# Reading a nanobody's interface with Bacteroides immunity protein 27

The target was immunity protein 27 of a Bacteroides polymorphic toxin system, possibly a single domain of it, and the binder was a 126-residue nanobody.

Target sequence: MIYSNETEFAGSWLLENGNVKDDNVSMRIKDLIVNYLSEIAMTDDGWQRLYQDPNDGRYWELSYPHSDWEGGGPPSLKNISQLEAKNKYKI

Starting nanobody: EVQLVESGGGLVQPGGSLRLSCAASGRNVSSKSMAWFRQAPGQEREFVAGIDFNGRNTLYADSVRGRFTNSRDNSKNTLYLQMNSLRAEDTAVYYCAASVWPHIERLRGEDGIDYWGQGTLVTVSS

Predicted structure:
């Protein structure tokens, strides 16, 4: 679930013994999109995806701000307005 | 909820071929990147092949490159693994896997996988 005052989750990568790993925020993003949020749409290349909170109706966009990194970088999940969602994802 | 059901496993002689299928069902299954993993007795589960949501990009473990072909048909929500030139070391339970992440490199490890099938046994023996 997501609290009403939460508007953005920005994941990071951790370095553990020379290996890159997802941080706790990235793992929460995954849990939210797997177990809580409803998938609505995605861009043609699949790298930006639109979700909706089934309880409060807010729209959330999954993206990868460091997509130029090898492996695509950590995820980011950000609340966006209904107008933004409709314009970008043609809903 | 995504559900994955493998089929097509069986007994095959070395050098033979076998085609595995994975029927995917549930919400938005066509948006998921997908993979095959395998587990031989007494071994950890290992990555075999991966494919992105639209089927354009594929990834293979070195041990199967050139022998196995991963493909998908989103009109049927089905993932395929064509296995040719089979060897005794290919004997394993083969698992279908799916991920919510778009980048197929995340499919290489179990920690990148969100949904698993129950597996289908492939035995390569004389």
């Amino acid at each position: 679930m997501i609290y009403s005052n939460e508007t953005e989750f920005a994941g990071s990568w951790l370095l553990e013994n020379g290996n890159v790993k997802d941080d706790n925020v990235s793992m929460r993003i995954k849990d939210l999109i797997v177990n809580y949020l409803s998938e609505i749409a995605m861009t043609d290349d699949g790298w930006q995806r639109l979700y909706q909170d089934p309880n409060d109706g807010r729209y959330w966009e999954l993206s990868y701000p460091h997509s130029d990194w090898e492996g695509g970088g950590p995820p980011s999940l950000k609340n966006i307005s209904q107008l933004e969602a409709k314009n970008k994802y043609k809903i | 909820e995504v559900q994955l059901v493998e089929s097509g496993g069986g007994l095959v002689q070395p050098g033979g071929s076998l085609r595995l299928s994975c029927a995917a069902s549930g919400r938005n299954v066509s948006s998921k990147s997908m993979a095959w993993f395998r587990q031989a007795p007494g071994q950890e589960r290992e990555f075999v092949a991966g494919i992105d949501f639209n089927g354009r990009n594929t990834l293979y473990a070195d041990s199967v490159r050139g022998r196995f072909t991963n493909s998908r048909d989103n009109s049927k929500n089905t993932l395929y693994l064509q296995m040719n030139s089979l060897r005794a070391e290919d004997t394993a339970v083969y698992y279908c896997a799916a991920s919510v992440w778009p980048h197929i490199e995340r499919l290489r490890g179990e920690d990148g996988i969100d949904y698993w099938g129950q597996g289908t046994l492939v035995t390569v023996s004389s």

Numbering runs sequentially along each chain, without an antibody scheme. All structures and effects on binding came from computational prediction, not measurement.

The site combined a helical face carrying target K30, I33 and V34, strands bearing D22, E39, M42 and R49, and loops containing W47, Y64 and G71–G73. The nanobody's first binding loop, CDR1, met target E39 and R49, while CDR2 lay against M42, D45 and G46. In CDR3, binder V100–H103 reached from the helix to the loops, and R106 and D114 formed salt bridges with target D22 and K30, respectively.

## Trial 1: N28T, S31I, S33P

In this variant, predicted recognition of the target was poorer than at the start. Binder N28 had rested against target E39, and S31 had hydrogen-bonded to E39 and R49. Neither replacement held a contact, and position 33 made none before or after. Losing these CDR1 attachments may explain the decline.

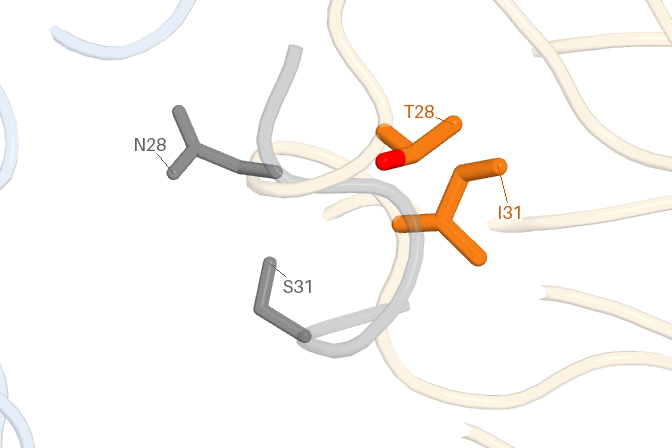
S31I and N28T, with the old binder overlaid on the new pose, show old side chains in gray and new in orange, with no target residue (blue in close-ups) near enough to draw. In every panel, a dashed line is a polar contact in that particular model; the discussion ignores those that don't recur across predictions.

## Trial 2: S31I, H103Y

Here is what S31I with H103Y did: it sharply lowered predicted affinity. The variant could not be placed reliably. Binder H103 had fitted against target W47, G71 and G72, where a larger tyrosine might be crowded, though it was not tested alone.

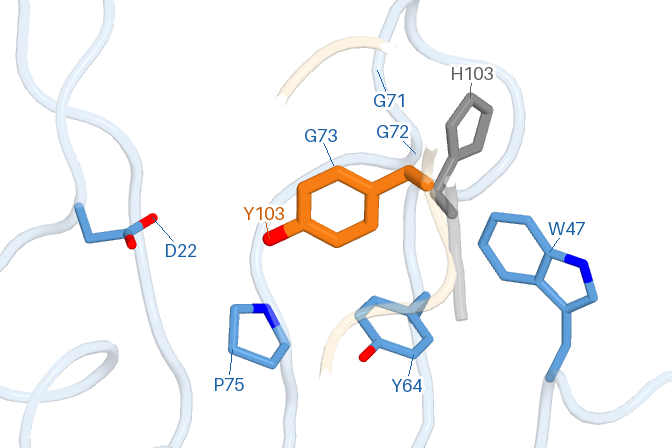
H103Y is shown with target W47, Y64 and G71–G73.

## Trial 3: V29W, K32G, G109N

These mutations made a likely better binder, and all three were carried forward. In CDR3, N109 gained a hydrogen bond to target N19, which a side-chain amide can supply. K32G gave up a salt bridge to target E39, and W29, like the valine before it, made no lasting contact. Elsewhere, binder F53 reached target W47 and V100 reached K30. No single mutation could be credited.

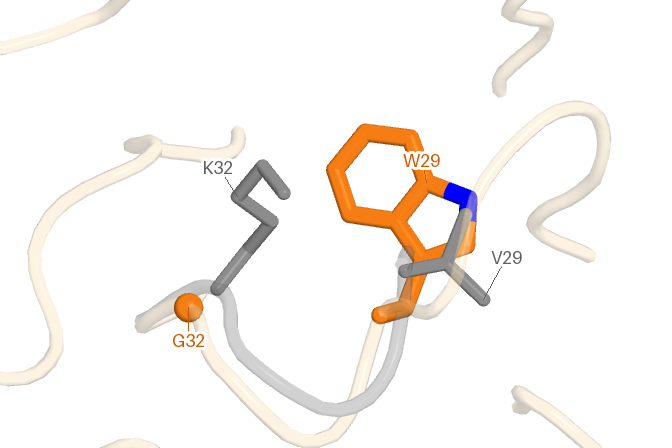
K32G and V29W are shown with the old binder overlaid on the new pose and no target residue near enough to draw.

## Trial 4: S30L, F53Y

With S30L and F53Y applied, predicted binding was greatly reduced, and the best design so far remained that of trial 3. Binder S30 had made a backbone hydrogen bond to target R49, and F53 had lain against G46 and W47. Both replacements were bulkier, but without a trustworthy pose the cause stayed unclear.

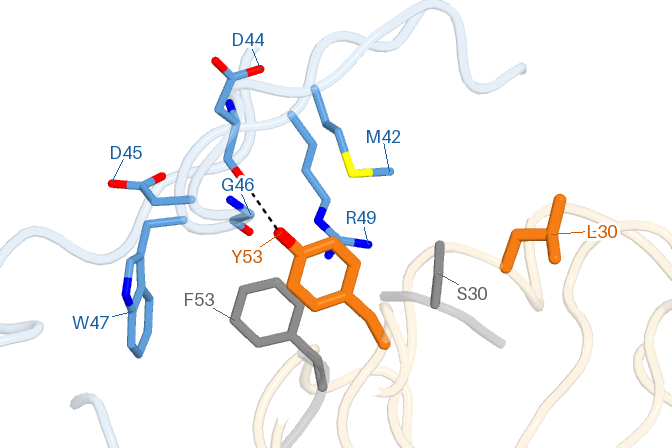
F53Y and S30L are shown with target M42, G46, W47 and R49.

## Trial 5: P102A, D114S

In this variant, modelled recognition was much poorer. The ring of binder P102 had nestled against target W47 and Y64, whereas alanine only grazed Y64. Serine at 114 lost the salt bridge to target K30, and the nanobody shifted. Two CDR3 anchors had probably weakened together.

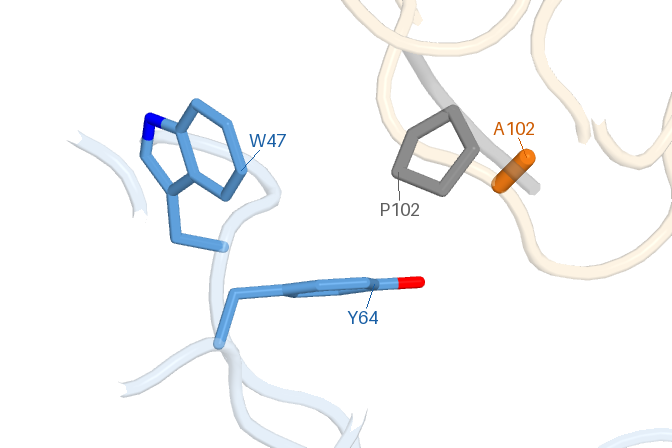
P102A is shown with target W47 and Y64.

## Trial 6: N28T, D52S

This pair lowered predicted affinity. Binder position 28 only brushed target E39 with either side chain, and CDR2 position 52 held no contact before or after. The contacts did not explain the result.

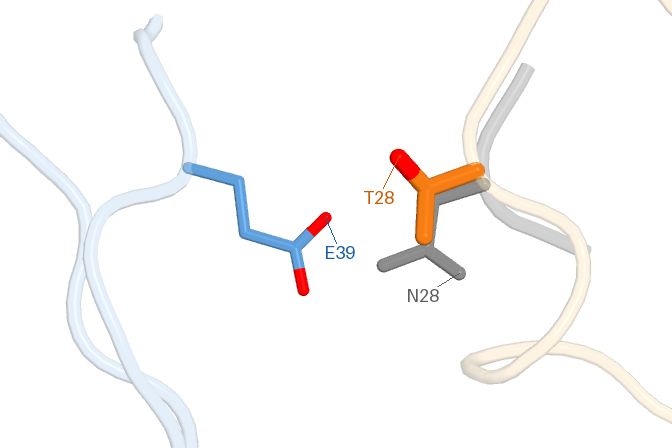
N28T is shown with target E39.

## Trial 7: S31I, F53Y, G112D

This combination was a likely better binder and became the best design so far. Binder 31 went from leaning on target R49 to forming a backbone hydrogen bond with it. Y53 lay across target M42, D45 and G46, leaving W47, while D112 just reached V20. The inherited W29 now engaged target E39 and M42.

S31I and F53Y had both appeared in losing variants, so their effects seemed to depend on the accompanying residues.

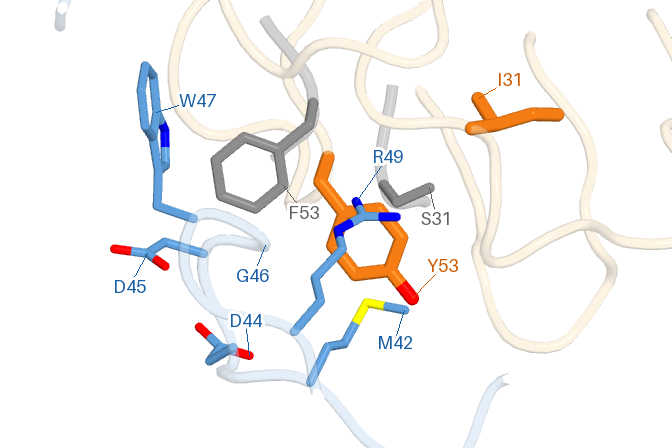
F53Y and S31I are shown with target M42, D45, G46, W47 and R49.

## Trial 8: R27K, R56Q, D114S

With these mutations applied, binding was predicted to fall steeply. Binder R27 had hydrogen-bonded to the backbone of target I33, V34 and L37. Lysine kept the charge but none of those bonds, perhaps because it lacks arginine's broad array of donors. Q56 lost a salt bridge to target D44, and S114 lost the one to K30.

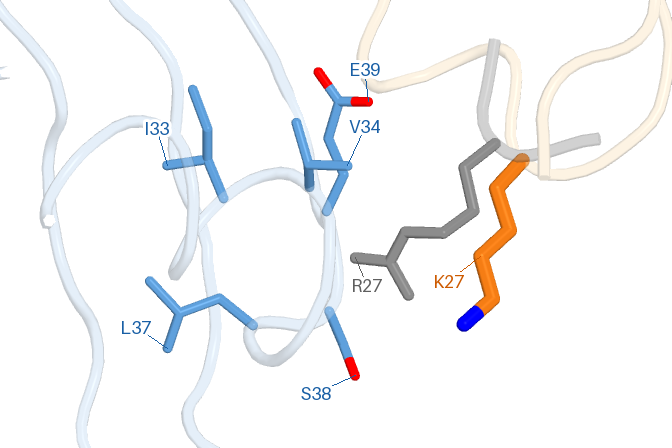
R27K is shown with target I33, V34, L37 and E39.

## Trial 9: S30A, R56S, D114N

In this variant, computed recognition was far poorer. Binder A30 lost serine's hydrogen bonds to target E39, and S56 lost the bridge to D44. N114 retained roughly aspartate's shape but scarcely met target K30, suggesting that this contact needed the negative charge.

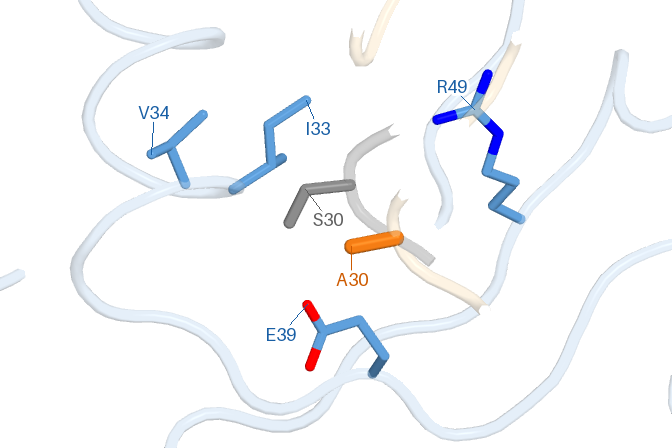
S30A is shown with target I33, V34, E39 and R49.

## Trial 10: W101V, P102W

These substitutions greatly lowered predicted affinity. Binder W101 had fitted among target I29, K30 and P75 and hydrogen-bonded to D22, whereas valine reached only K30 and I33. The new W102 met target K30 and P75, abandoning proline's partners W47 and Y64, and the pose moved. Tryptophan one position along apparently could not reproduce the original fit.

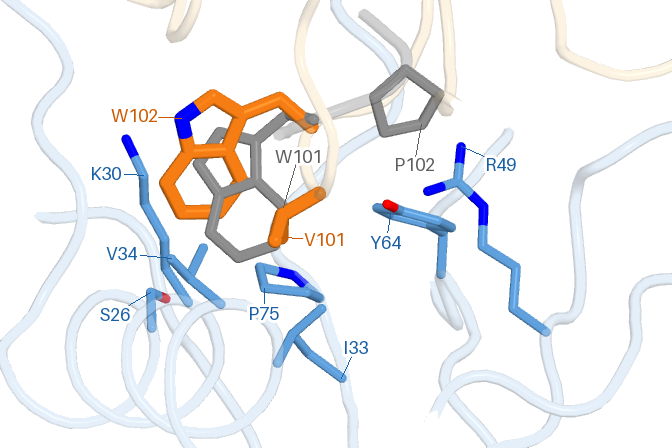
W101V and P102W are shown with target K30, I33, Y64 and P75.

## Trial 11: N54V, R56P, R106Y

This trio gave a likely much poorer binder, with no dependable pose. Binder N54 had touched target D45, while R56 and R106 had paired with D44 and D22. Removing two positive charges facing acidic residues was a plausible cause, and proline may also have strained CDR2.

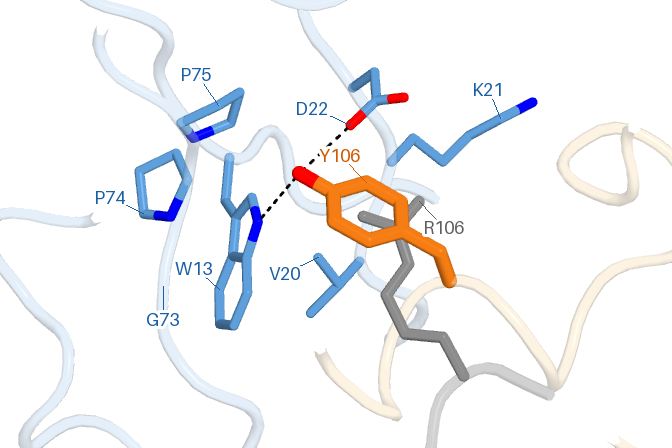
R106Y is shown with target W13, V20, K21 and D22.

## Trial 12: W29S, G32A

With W29S and G32A applied, predicted binding was roughly maintained, and neither was adopted. Binder W29 had covered target E39, A41 and M42, but serine only skimmed E39. Position 32 remained at the fringe of target R49. Binder S30 took over a backbone hydrogen bond to R49 and W101 regained Y64, possibly compensating for the missing ring.

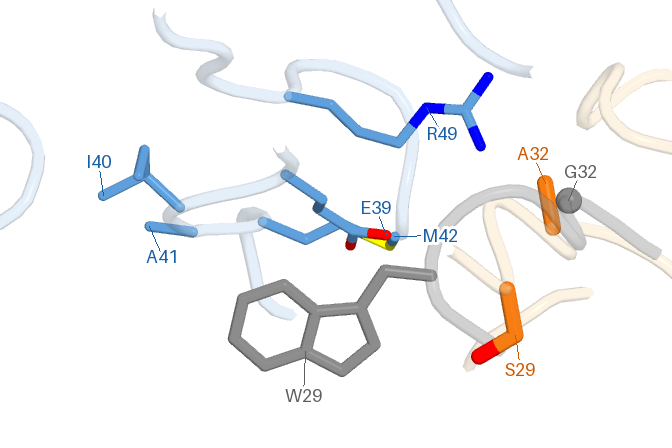
W29S and G32A are shown with target E39, A41, M42 and R49.

## Trial 13: P102T, D114S

In this variant, predicted recognition was poorer. Binder T102 kept proline's contacts with target W47 and Y64 and added hydrogen bonds to G46 and Y64, but S114 again lost the K30 bridge. The decline was milder than with alanine in trial 5, hinting that threonine suited the site better, although the parent designs differed.

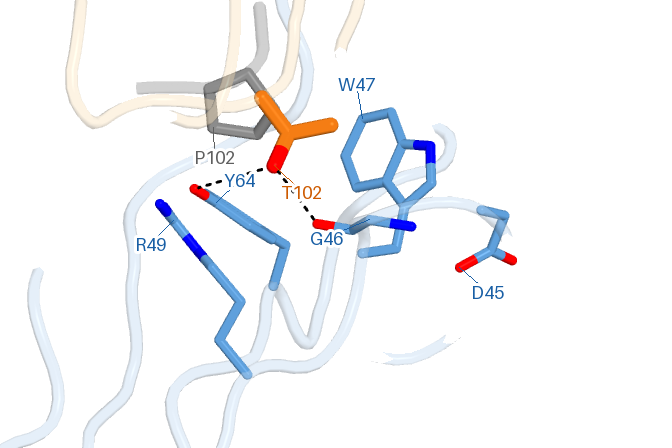
P102T is shown with target G46, W47 and Y64.

## Trial 14: R27G, I31Q

Together these mutations cut predicted affinity severely, leaving the pose uncertain. Glycine removed the side chain that had gripped the target backbone at I33, V34 and L37. Binder I31 had bonded to target R49 through its backbone, which glutamine could in principle also do, so R27G was the likelier cause.

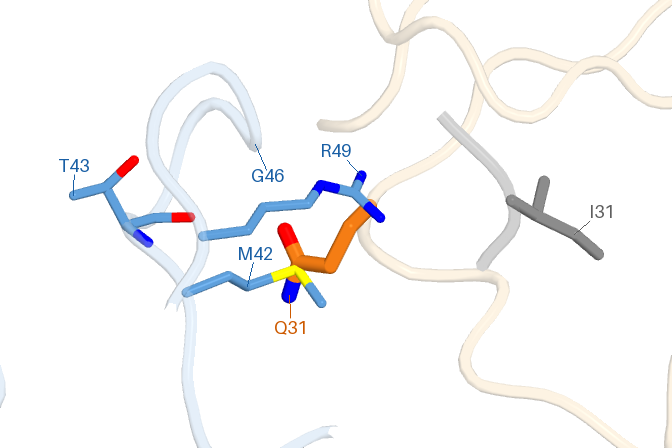
I31Q is shown with target M42, T43, G46 and R49, with the variant overlaid on the earlier design's pose.

## Trial 15: W29S, G32A, Y53R

This set made a likely poorer binder. S29 traded tryptophan's broad contact for a hydrogen bond to target E39, and A32 stayed marginal to R49. Binder R53 kept target M42 and D45 but lost G46, and the bridge from binder R56 to D44 disappeared.

Because the first two mutations had been neutral together in trial 12, the comparison pointed to Y53R. A flat ring seemed to suit this patch better than a positive charge, despite the nearby aspartates.

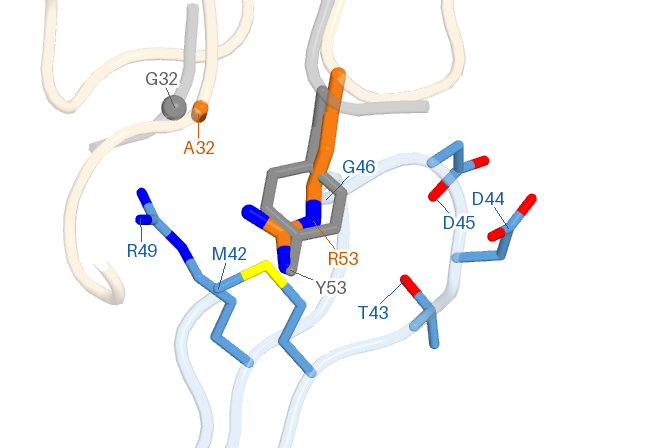
Y53R and G32A are shown with target M42, D44, D45, G46 and R49.

## Trial 16: R27F, I31Q

With R27F and I31Q applied, modelled binding was strongly reduced. Binder F27 touched target V34 but could not replace arginine's hydrogen bonds. Q31 kept the backbone bond to target R49 and added bonds to E39 and Y51, while W29 lost its hold on E39 and M42. The new bonds apparently did not repay those losses.

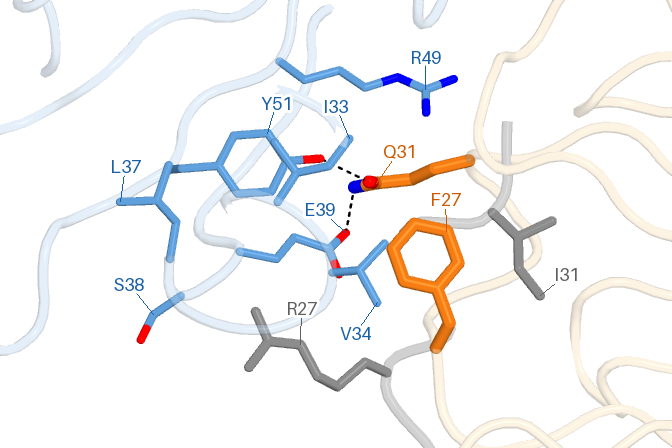
I31Q and R27F are shown with target V34, E39, R49 and Y51.

## Trial 17: S30L, S99A

In this variant, predicted recognition was better, and both mutations were kept. Binder L30 exchanged serine's hydrogen bonds to target E39 for a nonpolar contact with V34, while CDR3 position 99 stayed out of contact. W29 extended onto target R49 and Y51, and the bridge from binder R56 to D44 was lost.

Added hydrophobic contact may have outweighed the polar losses. S30L had been part of a losing pair in trial 4, however, and an indirect contribution from S99A remained possible.

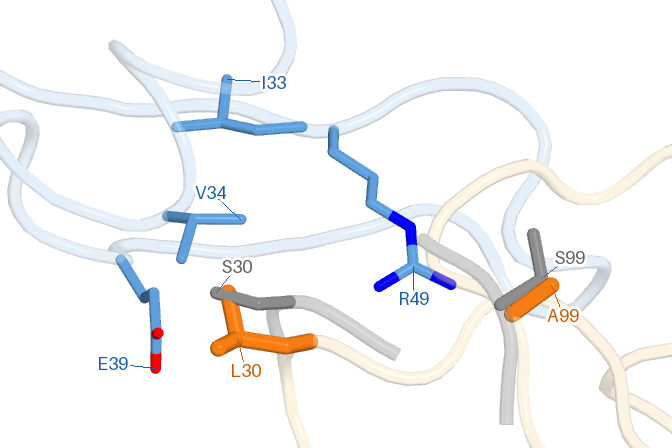
S30L and S99A are shown with target I33, V34, E39 and R49.

## Trial 18: W29R, V100T, R106I

These changes lowered predicted affinity by a wide margin. Binder R29 bonded to the backbone of target E39 and I40 but lost tryptophan's side-chain contact with A41, R49 and Y51. T100 kept valine's partners, target K30 and I33, while bringing a hydroxyl to a largely nonpolar spot. I106 lost both target V20 and the D22 salt bridge, perhaps the costliest change.

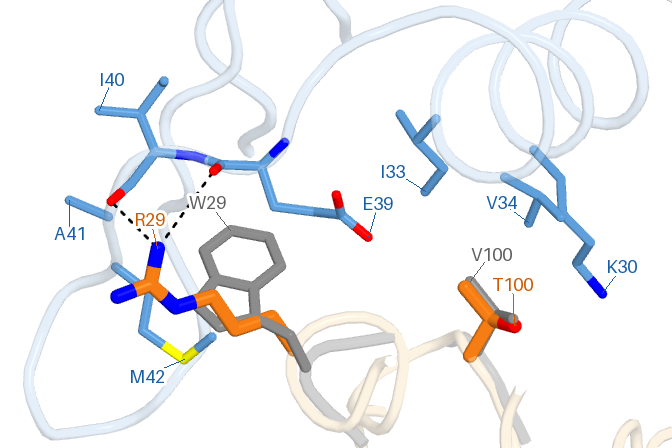
W29R and V100T are shown with target K30, I33, E39, I40, A41 and M42.

## Trial 19: I31Q, N54R, D111W

This variant was likely a poorer binder than the best design so far. Binder R54 kept target D45 and added a salt bridge to D44, but Q31 lost the bond to R49. W111 lay against target N19 and K21 in place of aspartate's bridge to K21. Binder R27 also let go of V34 and E39, so a loosened CDR1 may have outweighed the CDR2 gain.

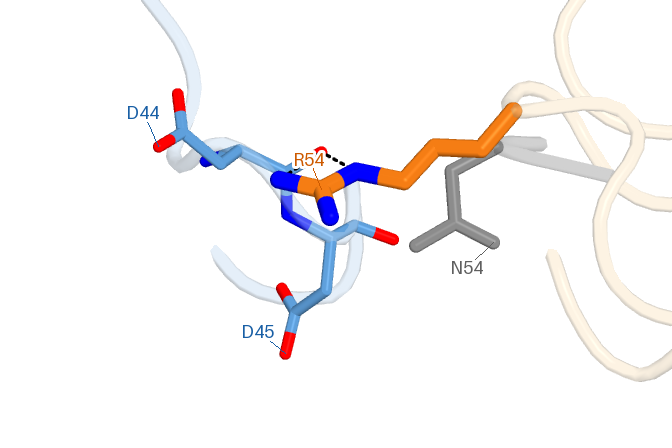
N54R is shown with target D44 and D45.

## The final design and what the target favors

The best design overall came from trial 17 and carried V29W, S30L, S31I, K32G, F53Y, S99A, G109N and G112D. It was predicted to bind far better than the starting nanobody, with a confidently modelled interface.

Final nanobody: EVQLVESGGGLVQPGGSLRLSCAASGRNWLIGSMAWFRQAPGQEREFVAGIDYNGRNTLYADSVRGRFTNSRDNSKNTLYLQMNSLRAEDTAVYYCAAAVWPHIERLRNEDDIDYWGQGTLVTVSS

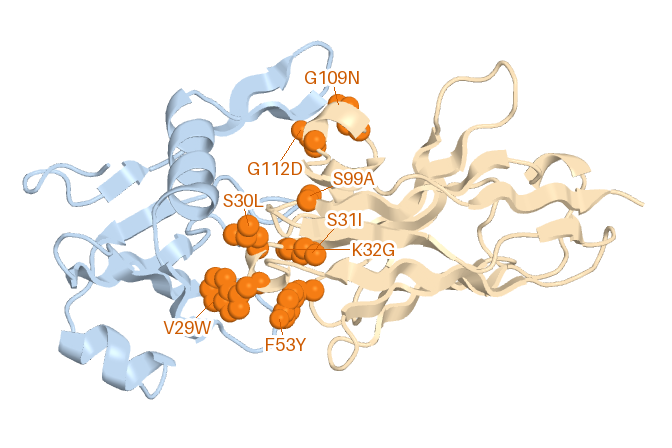
The whole final complex shows the target in pale blue and the binder in pale orange, with side chains that differ from the start as orange spheres.

The predictions favored keeping the CDR3 core: nonpolar V100 against target K30 and I33, W101 reaching I29, P75 and D22, compact P102 against W47 and Y64, and H103 beside W13 and the glycine-rich loop. Around it they favored complementary charges, with binder R106 facing target D22, D111 facing K21 and D114 facing K30.

In CDR1, they favored arginine at 27 for the target backbone at V34 and for E39, with L30 against V34 and a backbone bond from I31 to R49. W29 covered the strand from target E39 to M42, though serine had been tolerated in one context. In CDR2, an aromatic residue at 53 suited target M42, D45 and G46, while the bridge to D44 appeared dispensable.

The changes to avoid, on these predictions, were replacing binder R27, R106 or D114, moving the CDR3 tryptophan, enlarging H103, and placing glutamine at 31 or arginine at 53. Nearly all this evidence came from combined mutations, so it supported the overall pattern more firmly than any single residue.